# Substitutions in an antibody Fv against a DUF3768 domain-containing protein

The target is a DUF3768 domain-containing protein from Alphaproteobacteria.

Target sequence: MTDQTIRIAQLNDLCRAGRDPTARIVITSTCLAALADGADRLAEIAAQAEVLAAVRHYSFRPEDGAERSRGEFTIRRQQVRFVIDYYDASLEWGSENPADPSVTTRVLTIMLPQDD

Starting Fv, with the heavy and light chains each numbered sequentially: VH: QVQLVESGGGVVQPGRSLRLSCAASGFRFVIHADHWVRQAPGKGLEWVAVIEGVTLYTYSVDSVKGRFTISRDNSKNTLFLQMNSLRAEDTAVYYCAKATPPLTSTGGMDVWGQGTTVTVSS VL: QSVLTQPPSVSAAPGQKVTISCSGSSSNIGSHGVSWYQQLPGTAPKLLIYDNNKRPSGIPDRFSGSKSGTSTTLGITGLQTGDEADYYCGTAEGSNSIMVFGGGTKLTVL

Folding the sequences together gives this model.
């Protein structure tokens, strides 16, 4: 594993832990609805907190890749996928260097597999 | 390569329906809003509708409300426009277009399809 | 009548500079970023400018945009015969992700 790959993985870990203030974290409406199972607003808030915690504590597998930029798990009997994409600081283009947080904005998308 | 390809255009009589499709590739479809824009023969561009990727909220121009429905299937990277109760004034080339940057519906439309022609005529 | 007002046509010689204006209101241009589009004959529109003055990759810097109040301007310097096209401004209207376009401006390069 290269030094650059290790650095990218470290930055992705900060992102999914909620410790990257420039990151954009989104949950698709279909994913949230599936987790809340048609319940009320309290159930949606609880489902959101649970899925964010699950992403934060995700245990990576070899097939997920060395950058730690994606994973897939099951909560509440629902399969959930997350992906981190690397954009430039303006969110307009792909990042020139994902290992450099000063030129990178990470977008963490939490979704159903069929949303991808 | 980022690409959008429309299909489903044709010639139909007033009052009939058509469904347009737009196949997307080369980008993460779920985080981008998608638009339909039309252009009547010899006329300018008219925005028709948008669907947001993450929230799936939709908005449309008043002249098509109740008749046209924008939708998307993220698993197929496909955008749709269901056009019901078609009128002669709906005759146009219909383009699909991708919004930029991601997570924004009202920014620029940076990639456009080639267009598909809808003709509503007796 | 278009919500955004553009001159119907402009012309200039190769190598010269031209500007295309687009006028709106506080609920559109005054509140939202503006985009500009080029449409060559028989082709789909192409984004030239977004967020008032930003160029996508591949758009040369002889294309520029600016905004003042409820008006916006596309500038084109070093005109080439290939710039002959229709040009449209676009922006959001109100608060609900509704978009509007200007009526378009035909640029003729003499």
């Amino acid at each position: 594993m290269t030094d650059q790959t290790i650095r990218i993985a470290q930055l992705n870990d900060l992102c999914r832990a909620g410790r990257d203030p420039t990151a954009r974290i989104v949950i698709t409406s279909t994913c949230l609805a599936a987790l809340a199972d048609g319940a009320d607003r309290l159930a949606e808030i609880a489902a959101q907190a649970e899925v964010l915690a699950a992403v934060r504590h995700y245990s990576f597998r070899p097939e997920d890749g060395a950058e730690r930029s994606r994973g897939e798990f099951t909560i509440r009997r629902q399969q959930v996928r997350f992906v981190i994409d690397y954009y430039d600081a303006s969110l307009e283009w792909g990042s020139e260097n994902p290992a450099d947080p000063s030129v990178t904005t990470r977008v963490l998308t939490i979704m159903l597999p069929q949303d991808d | 390569q980022v690409q959008l390809v429309e299909s489903g255009g044709g010639v139909v009589q007033p009052g009939r329906s058509l469904r347009l499709s737009c196949a997307a590739s080369g980008f993460r479809f779920v985080i981008h809003a998608d638009h339909w824009v039309r252009q009547a023969p010899g006329k300018g561009l008219e925005w028709v509708a948008v669907i947001e990727g993450v929230t799936l909220y939709t908005y449309s121009v008043d002249s098509v409300k109740g008749r046209f429905t924008i939708s998307r299937d993220n698993s197929k990277n496909t955008l749709f426009l269901q056009m019901n109760s078609l009128r002669a004034e709906d005759t146009a080339v219909y383009y699909c277009a991708k919004a930029t940057p991601p997570l924004t519906s009202t920014g620029g439309m940076d990639v456009w399809g080639q267009g598909t022609t809808v003709t509503v005529s007796s | 009548q278009s919500v955004l007002t553009q001159p119907p046509s402009v012309s200039a010689a190769p190598g010269q500079k031209v500007t295309i204006s687009c006028s709106g209101s506080s609920s559109n241009i005054g509140s939202h970023g503006v985009s500009w589009y080029q449409q060559l004959p028989g082709t789909a529109p192409k984004l030239l400018i977004y967020d008032n003055n930003k160029r996508p990759s591949g758009i040369p810097d002889r294309f520029s945009g600016s905004k003042s109040g409820t008006s916006t301007t596309l500038g084109i310097t070093g005109l080439q015969t290939g710039d002959e096209a229709d040009y449209y401004c676009g922006t959001a209207e109100g608060s609900n992700s509704i978009m509007v376009f200007g009526g378009g401006t035909k640029l003729t390069v003499l």

All structures and binding outcomes here are computed, and none has been measured.

1. Heavy isoleucine 31 goes to histidine. In CDR-H1, the isoleucine rests against target Tyr87 and Thr109. Relative to the starting parent sequence, predicted binding is far worse. The variant cannot be placed reliably on the target, so its contacts are unknown, but a flat, polar ring is probably a poor replacement for a branched hydrocarbon here.

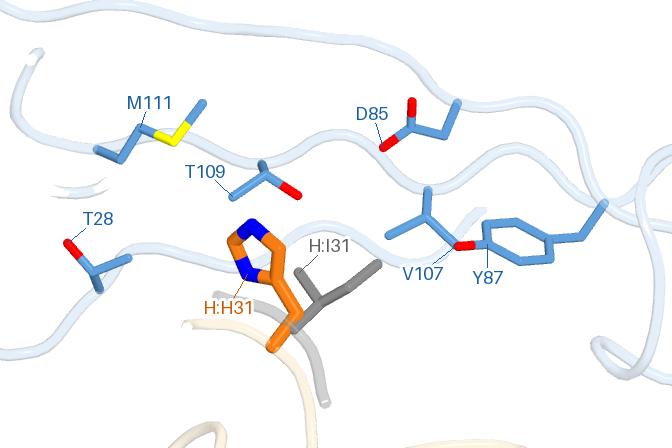
Heavy isoleucine 31 (gray) to histidine (orange), overlaid on the parent's pose, with target residues including Tyr87 and Thr109 in blue. Dashes in these pictures mark polar contacts in a single prediction; the text counts only contacts that most of the models share.

2. Heavy threonine 100 goes to isoleucine and heavy proline 101 to glycine, both in CDR-H3. The threonine only grazes target Glu92, while the proline lies against target Leu91. The resulting complex is predicted to be much tighter, and both substitutions enter the parent sequence. Heavy Ile100 packs against target Glu92 and Trp93, and heavy Gly101 forms a backbone-to-backbone hydrogen bond with that glutamate. Isoleucine offers more nonpolar surface, and glycine has the backbone NH that proline lacks. Either could explain the gain, and this trial cannot separate them.

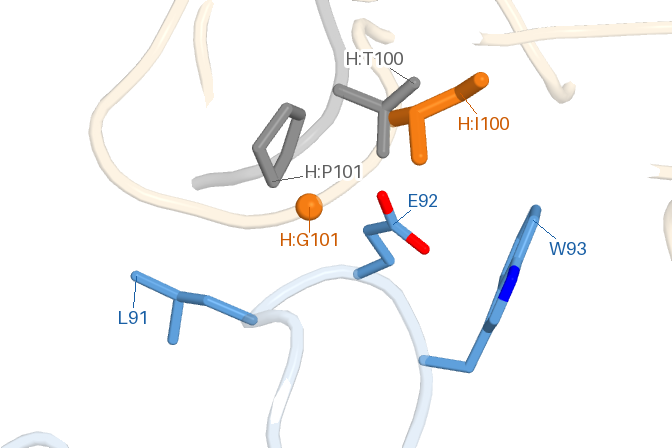
Heavy threonine 100 to isoleucine and proline 101 to glycine, beside target Leu91, Glu92 and Trp93.

3. Heavy aspartate 34 goes to leucine, at a CDR-H1 position with no consistent target contact. The binder's modelled grip tightens, and the leucine joins the parent sequence. It makes no lasting contact either, so the contacts don't explain the gain. An indirect effect on how the binding loops are supported is possible.

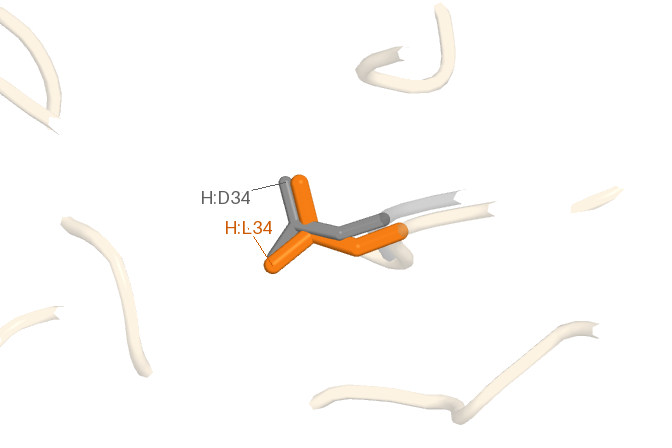
Heavy aspartate 34 to leucine, with no target residue near enough to draw.

4. Heavy proline 102 goes to isoleucine and light tyrosine 50 to phenylalanine. The CDR-H3 proline sits against target Tyr87 and Leu91, while the framework tyrosine both packs and hydrogen bonds with target Glu92 and Trp93. For this binder, the pair is predicted to hinder binding severely. Heavy Ile102 keeps the proline's partners, reaches target Val107 and adds a backbone hydrogen bond to target Leu91, but light Phe50 retains only the packing against target Glu92. Elsewhere, heavy Leu103 loses target Arg24 and Val107, and heavy Asp110 loses target Trp93. The missing hydroxyl, a shifted loop or both may be responsible.

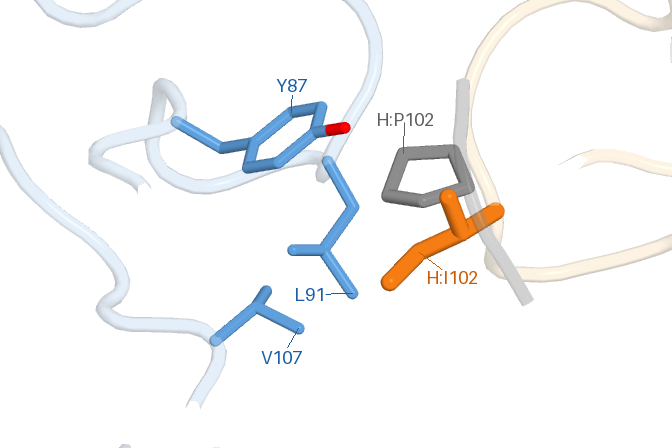
Heavy proline 102 to isoleucine, with target Tyr87, Leu91 and Val107.

5. Heavy isoleucine 31, which contacts target Tyr87 and Thr109, goes to methionine. With this substitution, predicted affinity falls steeply. The methionine holds on to target Thr109 alone, and heavy Ile100 comes away from target Glu92. Taken with the histidine result, this suggests that the site depends on isoleucine's compact, branched shape and that hydrophobicity is not enough.

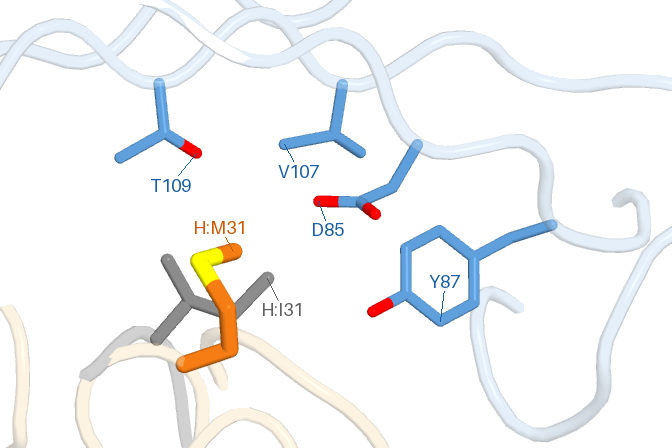
Heavy isoleucine 31 to methionine, near target Asp85, Tyr87, Val107 and Thr109.

6. Heavy isoleucine 100 goes to phenylalanine and light aspartate 51 to isoleucine. Heavy Ile100 lies against target Glu92 and Trp93, and the CDR-L2 aspartate puts a negative charge near that same glutamate. Carrying both, the modelled complex appears far less stable than the parent's. No dependable binding pose emerges. Removing a like charge sounds helpful, but the aromatic ring may be too bulky, or the polar surroundings may not suit light Ile51. Neither substitution can be singled out.

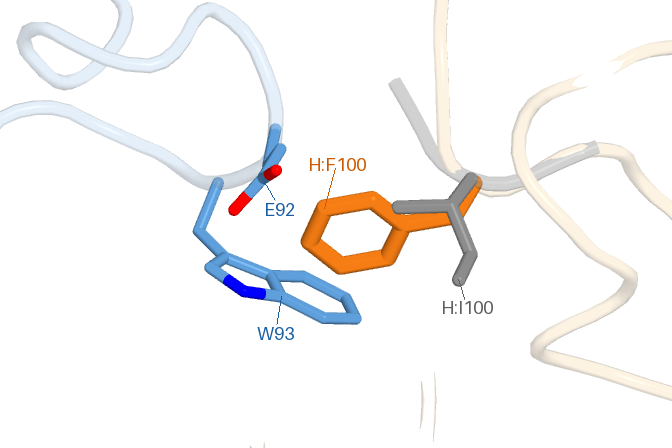
Heavy isoleucine 100 to phenylalanine, overlaid on the parent's pose beside target Glu92 and Trp93.

7. Heavy leucine 103 goes to phenylalanine and light aspartate 51 to glutamate. The CDR-H3 leucine touches Arg24, Val26 and Val107 on the target's strands, and the aspartate is near target Glu92. Against the parent sequence, computed binding is much worse. Heavy Phe103 keeps the leucine's contacts and adds target Leu91, while light Glu51 just brushes target Glu92. However, heavy Val54 in CDR-H2 loses its backbone hydrogen bonds to target Ser29. One or both larger side chains may nudge the Fv out of position, trading a local contact for a loss farther away.

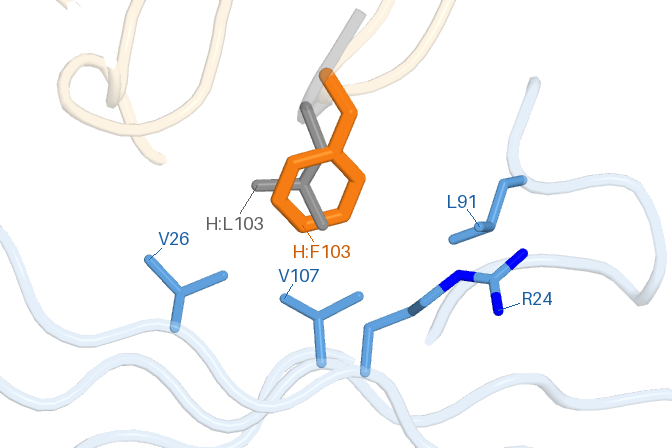
Heavy leucine 103 to phenylalanine, among target Arg24, Val26, Leu91 and Val107.

8. Heavy proline 102, seated against target Tyr87 and Leu91, goes to phenylalanine. This complex is expected to be far looser than the one formed by the parent sequence. Its geometry is too uncertain to assign contacts. Plausibly the large ring does not fit, and the loop also misses proline's restraint on the backbone.

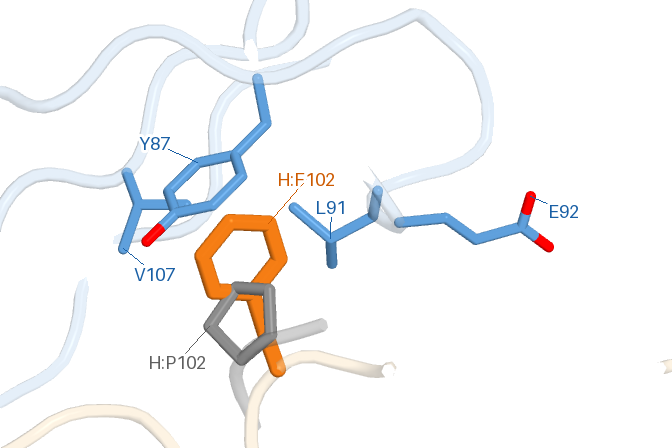
Heavy proline 102 to phenylalanine, overlaid on the parent's pose with target Tyr87, Leu91, Glu92 and Val107.

9. Heavy histidine 32, a CDR-H1 residue that hydrogen bonds to target Tyr87, goes to tryptophan. The binder's predicted grip loosens. The tryptophan packs against that tyrosine without the hydrogen bond, and neighbouring heavy Ile31 loses its own contact with it. The extra bulk seems to displace more useful interactions than it provides.

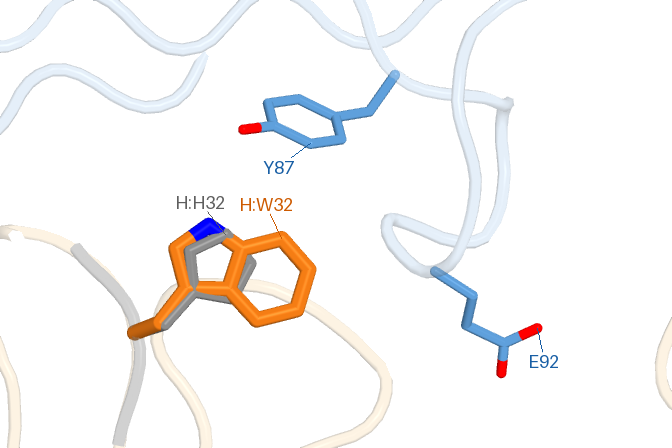
Heavy histidine 32 to tryptophan, near target Tyr87 and Glu92.

10. Heavy isoleucine 100 and heavy proline 102 both go to valine. The isoleucine contacts target Glu92 and Trp93, and the proline target Tyr87 and Leu91. Together, the substitutions greatly hinder predicted binding. Heavy Val100 still meets target Glu92 but loses Trp93, while heavy Val102 keeps the proline's partners and adds a backbone hydrogen bond to target Leu91. Shorter reach at the first position and lost rigidity at the second could each contribute.

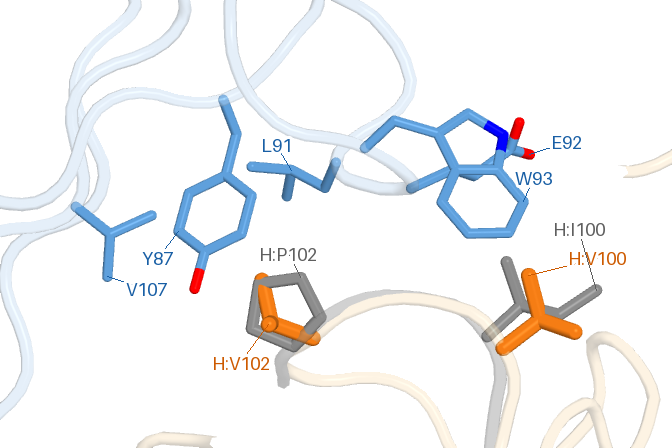
Heavy isoleucine 100 to valine and proline 102 to valine, with target Tyr87, Leu91, Glu92 and Trp93.

11. Heavy leucine 103, which rests on target Arg24, Val26 and Val107, goes to isoleucine. With this isomer, computed affinity falls. The new side chain touches the same residues, but heavy Ile31 no longer packs against target Tyr87. Moving the branch closer to the backbone may alter how the neighbouring loops settle on the target.

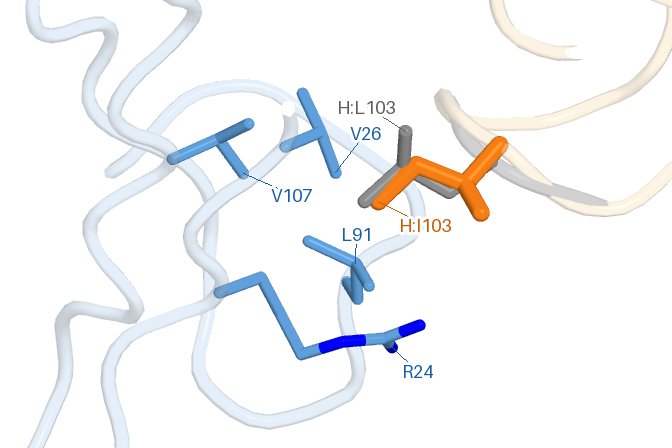
Heavy leucine 103 to isoleucine, beside target Arg24, Val26, Leu91 and Val107.

12. Heavy leucine 103 goes to tyrosine, at the same patch of target Arg24, Val26 and Val107. Carrying it, the modelled complex appears much less stable than the parent's. There is no trustworthy pose to inspect. A large ring with a polar tip probably suits the two valines poorly, which agrees with the other variants here in pointing to a preference for leucine's shape.

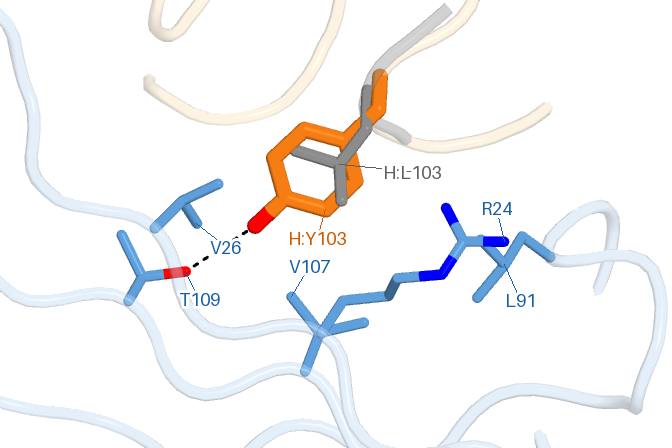
Heavy leucine 103 to tyrosine, with target Arg24, Val26, Leu91, Val107 and Thr109.

13. Heavy proline 102, in contact with target Tyr87 and Leu91, goes to valine on its own. Compared with the parent sequence, predicted binding is far worse. The valine keeps both contacts and again gains the backbone hydrogen bond to target Leu91. Yet heavy Ile100, Leu103 and Asp110 lose their packing against target Glu92, Val107 and Trp93, respectively. Proline likely holds CDR-H3 in a shape that serves these other residues. This substitution alone could account for trial 10, so the effect of heavy Val100 remains unresolved.

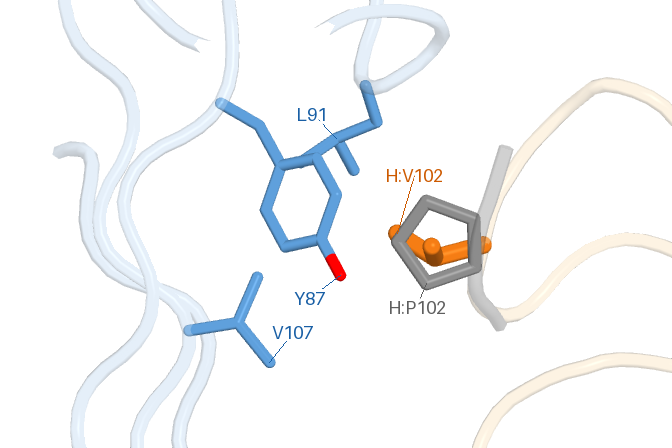
Heavy proline 102 to valine, near target Tyr87, Leu91 and Val107.

14. Heavy glycine 107 goes to lysine. This CDR-H3 glycine has no persistent contact with the target. The new complex is predicted to be tighter than the parent's, and the substitution is kept. The lysine lies along target Glu92, forms a salt bridge with it and hydrogen bonds to the backbone of target Ser90. A long, positive side chain probably helps by reaching an acidic group that also has light Asp51 nearby.

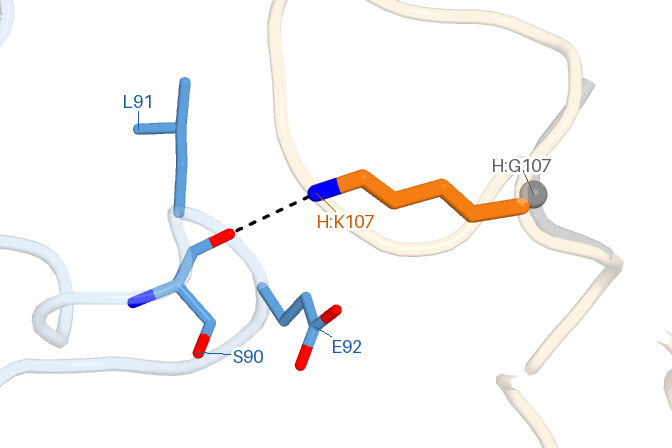
Heavy glycine 107 to lysine, beside target Ser90, Leu91 and Glu92.

The best design overall comes from trial 14, and its predicted binding is far better than that of the start. It carries four heavy chain substitutions: aspartate 34 to leucine, threonine 100 to isoleucine, proline 101 to glycine and glycine 107 to lysine.

Final sequence: VH: QVQLVESGGGVVQPGRSLRLSCAASGFRFVIHALHWVRQAPGKGLEWVAVIEGVTLYTYSVDSVKGRFTISRDNSKNTLFLQMNSLRAEDTAVYYCAKAIGPLTSTKGMDVWGQGTTVTVSS VL: QSVLTQPPSVSAAPGQKVTISCSGSSSNIGSHGVSWYQQLPGTAPKLLIYDNNKRPSGIPDRFSGSKSGTSTTLGITGLQTGDEADYYCGTAEGSNSIMVFGGGTKLTVL

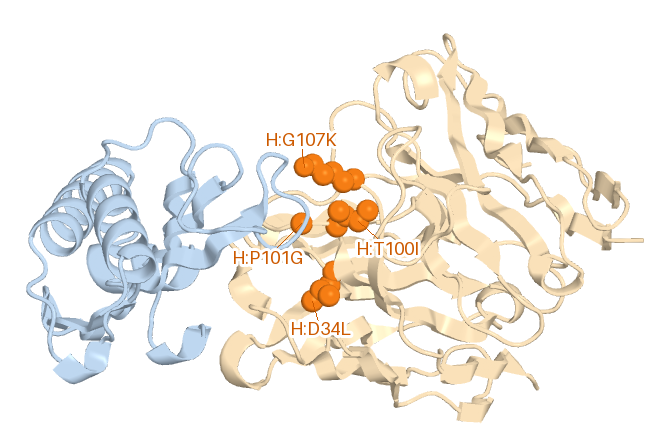
The whole final complex, with the target pale blue, the binder pale orange and the side chains that differ from the start as orange spheres.

Against the target's strands and nearby Leu91, the predictions favor closely fitted, nonaromatic hydrophobic residues: heavy Ile31 on target Tyr87 and Thr109, heavy Pro102 on target Tyr87 and Leu91, and heavy Leu103 on target Arg24, Val26 and Val107. They also prefer histidine to tryptophan at heavy 32, and leucine to aspartate at the noncontacting heavy 34.

Around target Glu92 and Trp93, they favor heavy Ile100 paired with Gly101, plus a positive charge at heavy 107. Light Tyr50 supplies hydrogen bonds there, light Lys54 a salt bridge and light Pro56 packing, though none was changed alone. The modelled interface also includes salt bridges from heavy Arg28 to target Asp85 and Asp116, and backbone hydrogen bonds from heavy Val54 and Ser75 to target Ser29 and Gln114, respectively.

The predictions argue against replacing heavy Pro102, putting aromatic rings at the aliphatic contact positions, or assuming that similar hydrophobic residues are interchangeable. Several poorer variants gain a local contact while losing others, so check the whole interface after each substitution.